# Reading a nanobody interface on HPr, one replacement at a time

The target is the phosphocarrier protein HPr from Arthrobacter, a small protein that relays phosphate during bacterial sugar uptake. The sequence used may be one domain of it.

Target sequence: MYTRKATIAASVGLHARPAAVFVRAVNKTGLPITLAKAGLAPVDGRSLLEVMSADFACGCEVEIAVAAGSHDDSHVRRAIDQLAQLLLTDLTDPA

The binder is a nanobody of 113 residues, and both chains are numbered sequentially from their first residue, so the numbers do not follow an antibody scheme.

Starting nanobody: QVQLVESGGGLVQPGRSLRLSCAASGYTVDKYIRAWYRQAPGKQRELVASIFVDGTADYADSVKGRFTISRDNGKNTVYLQMNSLKPEDTAVYYCNVLFMDYWGQGTQVTVSS

Structure prediction before any mutation:
């Protein structure tokens, strides 16, 4: 199972517009992406409500994965790497 | 509003090189993931290369080893160095901010003997 960790750079964390930007990117991948804090159950990265309710703060380390079991192909790995890199941005829409 | 302008396309023989540029204006994009896509006639647009905020790059398998994405944040510009060009590289090349819906007009690259 391929997973990747990233530290959230957005100053407000995954709340409000940064959360919407990230969740939109997750949904564009078409994959059942999950987000987890260390030691806590994963939340559905496709759900804005779950992402905001998990309270991923600025500086929080998040583990990005695809839900259970089957996704070790290069497409999945590329999508996870791209989402991890997106968390390192300030998650603003340029326009 | 971000405006993205691609340039550097042209007609070249197989085996030659071209360097594409994508200048951004209206907003600084150095904190965003920049990408090149291409679309050949009758085909869907495909991701060719990305450059991440930390400067690492990712490539489609069809161009690995031949294409290099780079950036100059001082000029708000990304580049695509295309070496060892093949006829199958013929397409309109677009730059984009990854996961965003900001597209330029594209620049035509034609590789023909």
């Amino acid at each position: 199972m391929y997973t990747r960790k990233a530290t959230i750079a957005a100053s407000v964390g995954l709340h409000a517009r940064p959360a919407a930007v990230f969740v939109r990117a997750v949904n564009k991948t078409g994959l059942p992406i999950t987000l987890a804090k260390a030691g806590l159950a994963p939340v559905d990265g496709r759900s804005l409500l779950e992402v905001m309710s998990a309270d991923f703060a600025c500086g929080c380390e998040v583990e990005i994965a695809v839900a259970a079991g089957s996704h070790d192909d290069s497409h999945v790995r590329r999508a996870i790497d791209q989402l991890a890199q997106l968390l390192l941005t300030d998650l603003t829409d340029p326009a | 509003q971000v405006q993205l302008v691609e340039s550097g396309g042209g007609l070249v023989q197989p085996g030659r090189s071209l360097r594409l540029s994508c200048a951004a204006s209206g907003y600084t994009v150095d904190k965003y993931i920049r990408a090149w896509y291409r679309q050949a006639p009758g085909k869907q647009r495909e991701l060719v290369a990305s450059i991440f905020v930390d400067g690492t790059a990712d490539y489609a398998d069809s161009v690995k080893g031949r294409f290099t994405i780079s950036r100059d944040n001082g000029k708000n510009t990304v580049y695509l160095q295309m070496n060892s060009l093949k006829p199958e590289d013929t397409a309109v090349y677009y730059c984009n901010v990854l996961f965003m819906d900001y597209w330029g007009q594209g620049t035509q690259v034609t590789v023909s003997s």

The site poses a mixed chemical problem. Helical residues of the target offer a greasy patch, with Ala25, Leu83 and Leu86 at its heart, but Arg24, Lys28 and Arg78 bring positive charge to the same surface, and Gln82 and Gln85 add polar groups. Beside the helices runs a loop near the end of the chain, where Thr92, Asp93, Pro94 and Ala95 present a different mixture again. A binder has to bury nonpolar surface without stranding the charges around it.

The starting nanobody divides this work among its loops. In CDR3, Phe99 sits on the greasy patch, while Met100 and Tyr102 reach the target's terminal loop and Asp101 pairs with Lys28. In CDR2, Phe52 covers Gln82 and Gln85, and Asp58 faces Arg78. In CDR1, Tyr32 meets Thr92 and Pro94.

The structures and the binding effects described here are all products of calculation; none was determined at the bench. Each round alters the best design so far, called the template, and a replacement is kept only if the altered design is predicted to bind better.

## 1. Phe52Asp

This replacement in CDR2 is predicted to be deleterious, so the template keeps Phe52. In the template, the phenylalanine ring lies against the target's Gln82 and Gln85. With aspartate there, the model does not settle on a dependable placement, and no new contacts can be read from it. A likely reason for the loss is that aspartate has no aromatic ring to cover the two glutamines.

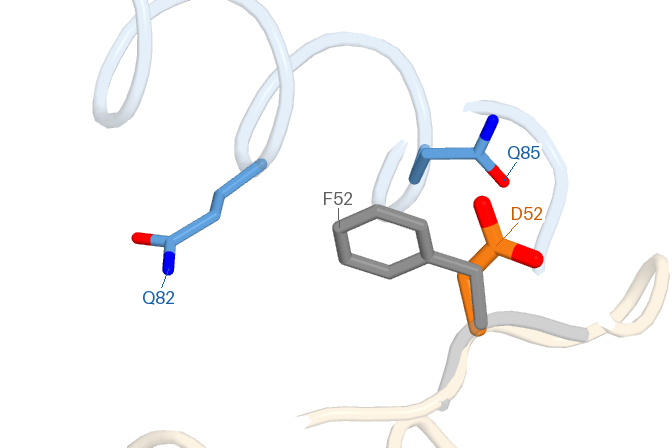
Close-up of Phe52Asp laid onto the earlier design's pose, with the old side chain in gray, the new one in orange and the target's Gln82 and Gln85 in blue. Each close-up shows one of several predicted models, with close polar atoms joined by dashes; only those that persist from model to model count as bonds in the text.

## 2. Phe52Pro

Proline at the same CDR2 position also brings a predicted loss, and Phe52 stays. The starting point is unchanged: an aromatic side chain resting on the target's Gln82 and Gln85. Proline is nonpolar, unlike aspartate, but it is compact and has no aromatic ring, which may be why it cannot stand in for phenylalanine. Again the predicted complex is too uncertain to show what the new residue touches.

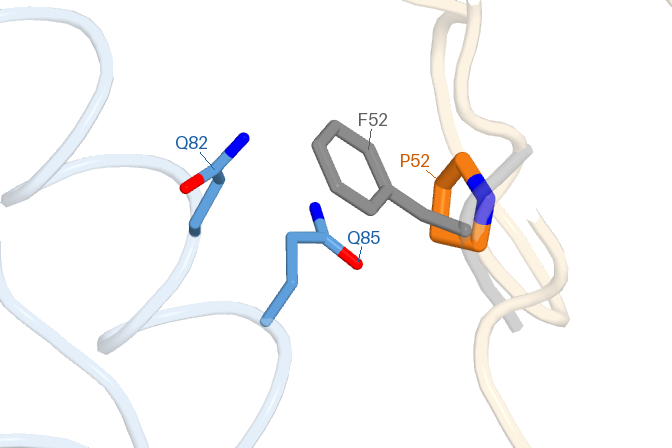
Close-up of Phe52Pro laid onto the earlier design's pose, with the target's Gln82 and Gln85.

## 3. Asp101Ser

Replacing this CDR3 aspartate with serine is predicted to be deleterious, and the template is unchanged. Asp101 forms a salt bridge with the target's Lys28, a pairing of opposite charges at the edge of the greasy patch. Serine is polar but uncharged, so it cannot keep that pairing, and this probably contributes to the loss. The model gives no reliable position for Ser101, so any substitute contact remains unknown.

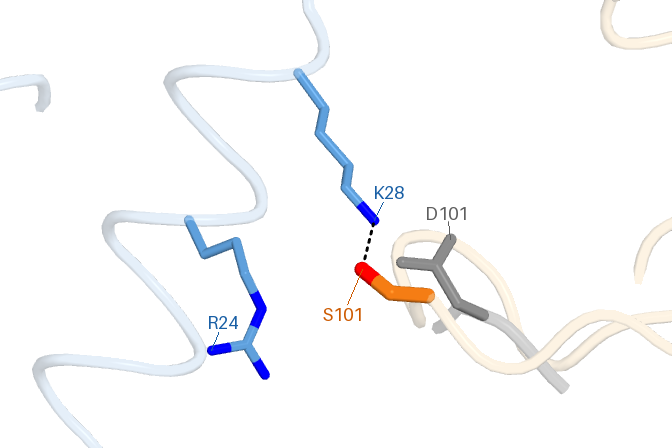
Close-up of Asp101Ser, with the target's Arg24 and Lys28.

## 4. Arg34Met

A predicted gain follows from this replacement in CDR1, and Met34 is carried forward. Neither the old arginine nor the new methionine holds a steady contact with the target, so any benefit must arise indirectly.

The changes elsewhere point both ways. Tyr32 now leans on the target's Asp93 but loses its hydrogen bond to Thr92. Phe99 touches Lys28 with its side chain but gives up a backbone hydrogen bond to that residue. Tyr102 loses a hydrogen bond to Asp93, while the binder's Asp61 gains one to Ser74. These contacts do not explain the gain.

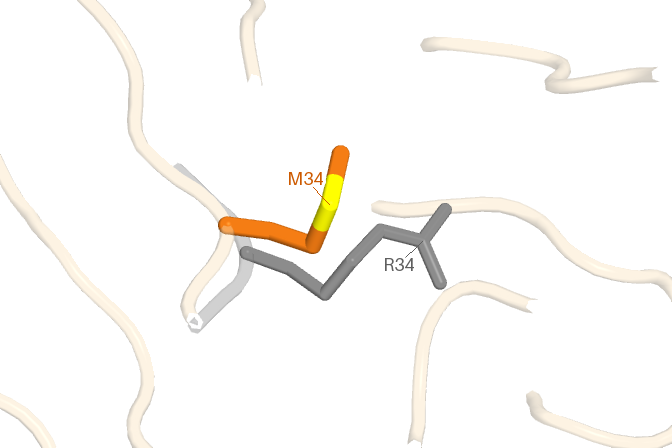
Close-up of Arg34Met, where no target residue is close enough to be drawn.

## 5. Phe52Tyr

Tyrosine at position 52 is predicted to be neutral, and the template retains Phe52. The new side chain covers the same target residues as the old one, Gln82 and Gln85. Tyrosine is phenylalanine with an added hydroxyl group, so keeping the aromatic ring may be what preserves binding in the model. Two contacts further along the binder disappear, Asp58 packing against Arg78 and Asp61 hydrogen bonding to Ser74, without a visible cost in the prediction.

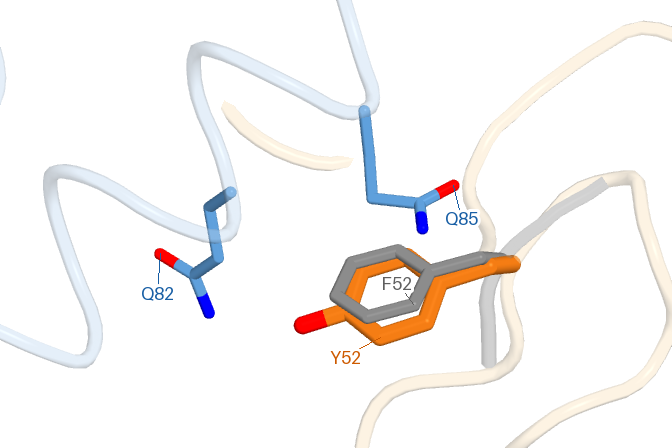
Close-up of Phe52Tyr, with the target's Gln82 and Gln85.

## 6. Phe99Asn

Asparagine in place of this CDR3 phenylalanine causes a large predicted loss, and Phe99 remains. In the template, Phe99 is the most deeply engaged side chain of the loop, lying against the target's Ala25, Lys28, Thr29, Gln82, Leu83 and Leu86. Asparagine is smaller and polar, a poor match for a surface built largely from alanine and leucine, and that mismatch is the probable cause. The model finds no trustworthy arrangement for Asn99.

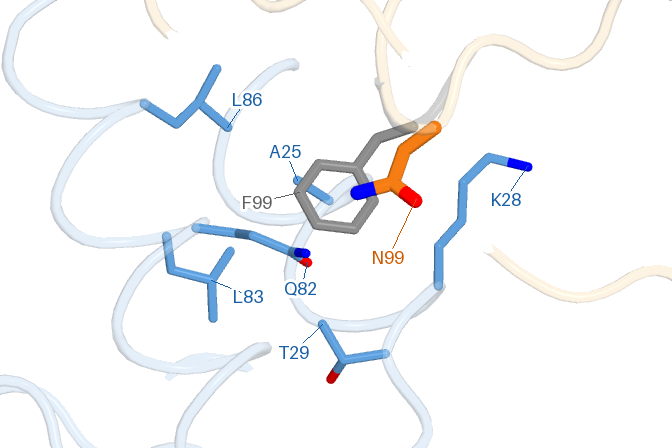
Close-up of Phe99Asn laid onto the earlier design's pose, with the target's Ala25, Lys28, Thr29, Gln82, Leu83 and Leu86.

## 7. Thr56Arg

This CDR2 replacement yields a large predicted gain, and Arg56 joins the template. Thr56 had no steady contact with the target. Arg56 comes near the target's Arg4, which is surprising company, since two positive charges should repel each other.

Other contacts shift as well. Tyr32 regains a hydrogen bond to Thr92, and Tyr102 both hydrogen bonds to Asp93 and packs against it. On the other side of the ledger, Asp58 no longer packs on Arg78, Asp61 loses Ser74, and Met100 moves off Asp93. The recovered tyrosine contacts may help, but the contacts of Arg56 itself do not account for the size of the gain.

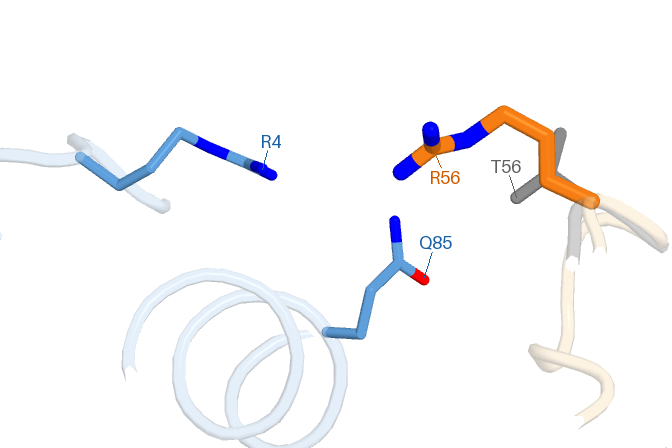
Close-up of Thr56Arg, with the target's Arg4 and Gln85.

## 8. Asp58Glu

Extending this CDR2 acid by one carbon unit gives a predicted loss, so Asp58 stays. The template's Asp58 forms a salt bridge with the target's Arg78. Glutamate carries the same charge, yet in the model it loses that partner and ends up near Asp81, another negative charge. The neighboring Tyr59 also loses its backbone hydrogen bond to Arg78. The extra length seems to put the charge in the wrong place.

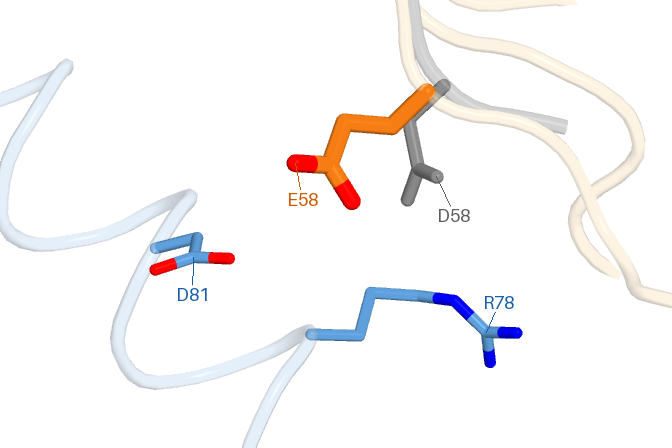
Close-up of Asp58Glu, with the target's Arg78 and Asp81.

## 9. Val53His

Histidine at this CDR2 position is predicted to be deleterious, and Val53 is kept. Valine makes only glancing contact with the target's Gln85 and Thr89. The larger histidine reaches further, packing on Leu88 and Thr89.

Around it, Asp58 adds packing against Arg78, Asp61 forms a salt bridge with the same arginine, and Met100 regains Asp93 as Tyr102 leaves it. More contact therefore does not mean better predicted binding here. One possible reason is that histidine's polar ring sits poorly against Leu88.

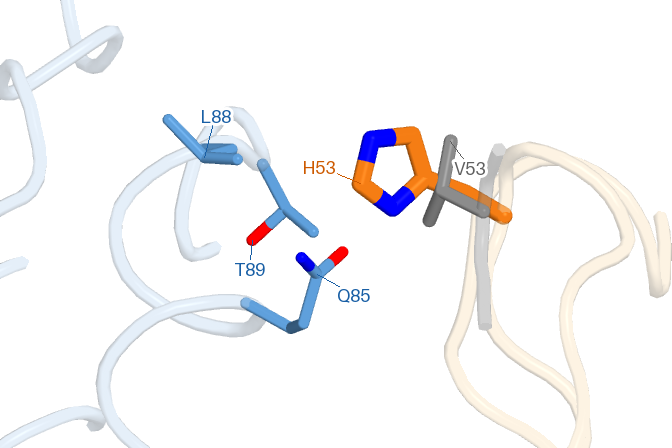
Close-up of Val53His, with the target's Gln85, Leu88 and Thr89.

## 10. Met100Tyr

Tyrosine at this CDR3 position is predicted to be beneficial, and Tyr100 enters the template. Met100 packed only against the target's Pro94. Tyr100 spreads over Val21, Thr92, Asp93 and Pro94, and its side chain hydrogen bonds to the backbone of Thr92. A side chain that is both aromatic and able to hydrogen bond plausibly suits this mixed stretch of loop better than methionine.

Nearby, Tyr32 gains a hydrogen bond to the backbone of Thr92, and the backbone of Phe99 bonds to Lys28 once more. The salt bridge between Asp101 and Lys28 is lost, yet the overall prediction still improves.

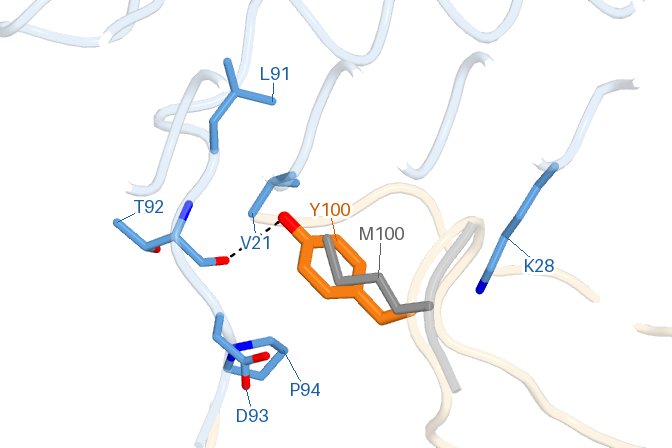
Close-up of Met100Tyr, with the target's Val21, Lys28, Leu91, Thr92, Asp93 and Pro94.

## 11. Val53Ile

Isoleucine at position 53 is predicted to be neutral, and the template keeps valine. The slightly larger side chain packs on the target's Leu88 and Thr89, where valine only grazes Gln85 and Thr89, and the residue's backbone hydrogen bonds to Gln85. Phe52 also reaches Asp81, and Asp58 pairs with Arg77. None of this registers as an improvement. Since isoleucine stays nonpolar, it may simply be tolerated beside Leu88.

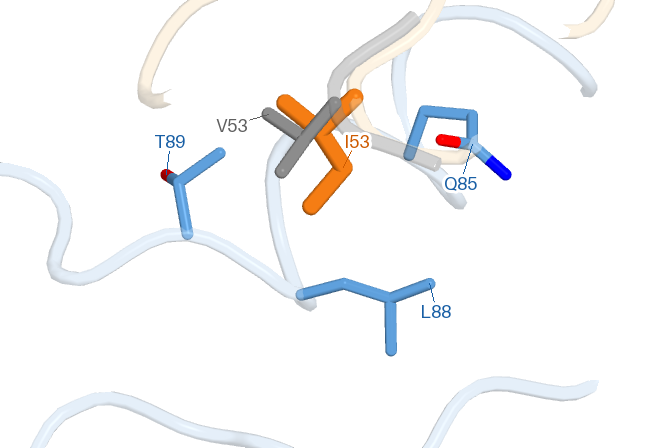
Close-up of Val53Ile, with the target's Gln85, Leu88 and Thr89.

## 12. Phe52Tyr

Tried again now that Arg56 and Tyr100 are in the template, this replacement is once more predicted to be neutral, and Phe52 remains. Tyr52 still packs on the target's Gln85 but no longer on Gln82, and the binder's Asp54 loses its hydrogen bond to Gln85. As before, retaining an aromatic ring is the simplest reason for the unchanged prediction. The result also suggests that the Asp54 hydrogen bond is not decisive by itself.

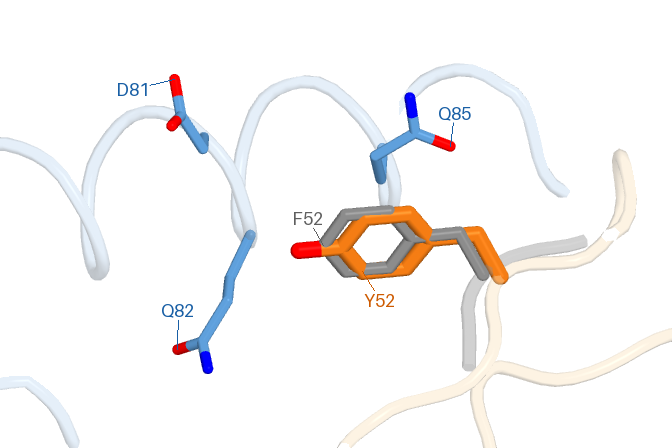
Close-up of Phe52Tyr, with the target's Asp81, Gln82 and Gln85.

## 13. Tyr32Val

Valine at this CDR1 position produces a large predicted loss, and Tyr32 stays. In the template, Tyr32 hydrogen bonds to both the side chain and the backbone of the target's Thr92 and packs on Pro94. Valine keeps only a faint touch on Pro94, and it has no hydroxyl group with which to replace the hydrogen bonds, a probable source of the loss.

The neighbors suffer too: Tyr100 leaves Thr92, and Tyr102 no longer packs on Asp93. The salt bridge between Asp101 and Lys28 returns but does not rescue the design.

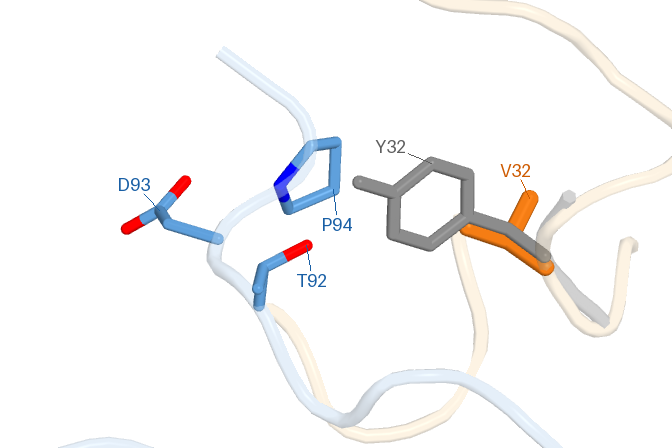
Close-up of Tyr32Val, with the target's Thr92, Asp93 and Pro94.

## 14. Asp58Tyr

Tyrosine in place of this CDR2 aspartate is predicted to be deleterious, so Asp58 is retained. The new side chain does hold on to the target's Arg78, by packing and by a hydrogen bond. What it cannot supply is negative charge, and losing the salt bridge is a reasonable explanation for the poorer prediction. The backbone hydrogen bond from Tyr59 to Arg78 disappears as well, as it did with glutamate.

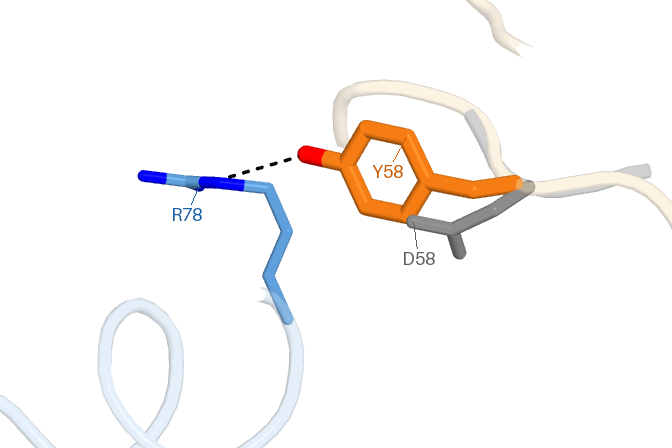
Close-up of Asp58Tyr, with the target's Arg78.

## 15. Phe52Ile

Isoleucine at position 52 leads to a large predicted loss, and Phe52 is kept. The new side chain still packs on the target's Gln85 but drops Gln82. Isoleucine is nonpolar and fairly bulky, so the loss hints that this spot calls for an aromatic ring rather than greasiness alone.

Asp54 loses its bond to Gln85, though the same change was harmless with Tyr52. The backbone of Phe99 also releases Lys28, while Asp101 pairs with that lysine again.

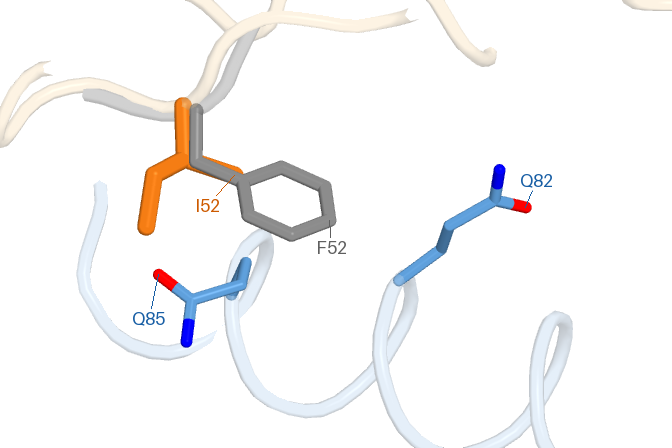
Close-up of Phe52Ile, with the target's Gln82 and Gln85.

## 16. Arg56Tyr

Exchanging the CDR2 arginine for tyrosine brings a large predicted loss, and Arg56 stays. Tyr56 finds no steady contact with the target, whereas Arg56 sat near the like-charged Arg4. Removing that awkward pairing might have been expected to help, yet the prediction goes the other way. Asp54 loses its hydrogen bond to Gln85, a change that was tolerated elsewhere. The contacts leave the preference for arginine unexplained.

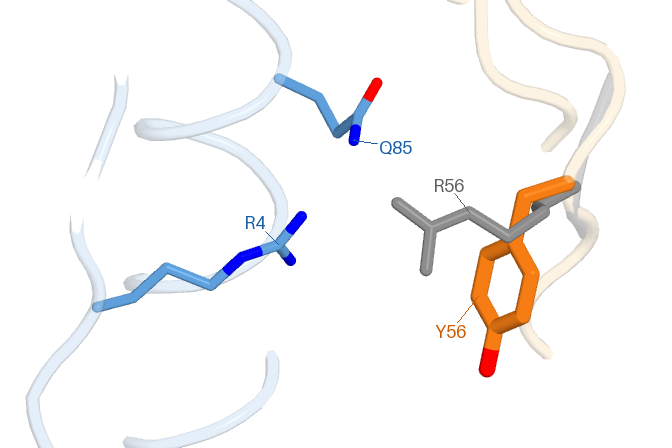
Close-up of Arg56Tyr, with the target's Arg4 and Gln85.

## 17. Phe99Tyr

Adding a hydroxyl group to this CDR3 ring causes a large predicted loss, and Phe99 is retained. On paper, Tyr99 looks well connected: it packs on the target's Ala25, Lys28, Thr29, Gln82, Leu83 and Leu86, and hydrogen bonds to Gln82. It does lose the backbone hydrogen bond to Lys28, but an earlier template improved without that bond. The likelier problem is the cost of placing a polar group in a largely nonpolar pocket.

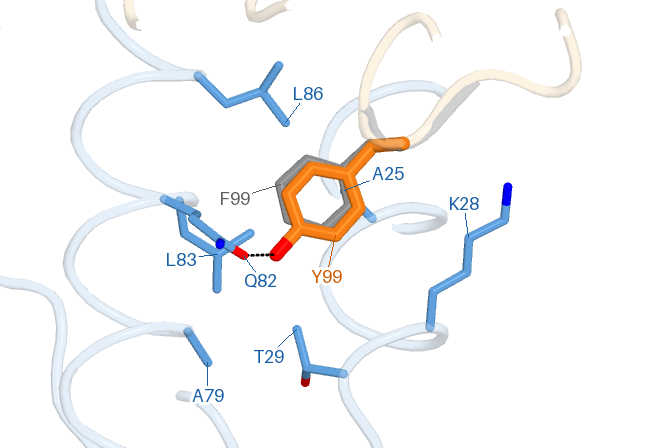
Close-up of Phe99Tyr, with the target's Ala25, Lys28, Thr29, Ala79, Gln82, Leu83 and Leu86.

## The resulting design

The best design overall is the template left after round 17: the starting nanobody with Arg34Met + Thr56Arg + Met100Tyr. Together these replacements give a large predicted gain over the start.

Final nanobody: QVQLVESGGGLVQPGRSLRLSCAASGYTVDKYIMAWYRQAPGKQRELVASIFVDGRADYADSVKGRFTISRDNGKNTVYLQMNSLKPEDTAVYYCNVLFYDYWGQGTQVTVSS

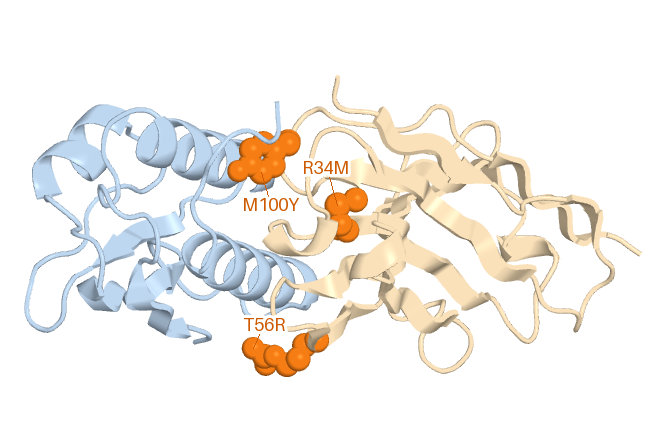
The whole final complex, with the target in pale blue, the binder in pale orange and the side chains that differ from the start as orange spheres.

## What this target wants from a binder

The predictions favor a nonpolar aromatic anchor in CDR3. Position 99 faces the target's Ala25, Leu83 and Leu86, and it wants phenylalanine: both asparagine and tyrosine are predicted to cost a great deal, so polar groups are best avoided there, even on an aromatic ring.

Position 52, above Gln82 and Gln85, also calls for an aromatic side chain but is less strict. Phenylalanine and tyrosine are predicted to be equivalent, while aspartate, proline and isoleucine all fall short.

The target's terminal loop suits tyrosine. Tyr32 and Tyr100 combine packing on Pro94 with hydrogen bonds to Thr92, and the predictions favor both over the nonpolar side chains tested against them, valine and methionine.

Charge needs exact placement. Opposite Arg78, position 58 favors aspartate; glutamate has the right charge but the wrong reach, and tyrosine has no charge. Asp101 is less clear. Serine there was predicted to be harmful in the starting design, yet the salt bridge to Lys28 later vanished from an improving template, so its value in the final design is uncertain.

At position 53, small nonpolar contact is sufficient. Isoleucine adds nothing and histidine is predicted to hurt, a reminder that extra contact is not a goal in itself.

Two preferences should be held more loosely, because the contacts do not explain them. Arginine at position 56 is favored over both threonine and tyrosine despite lying near the target's Arg4, and methionine at position 34 is favored over arginine without touching the target. Both are worth keeping on the strength of the predictions, but neither yet offers a chemical rule to carry to another design.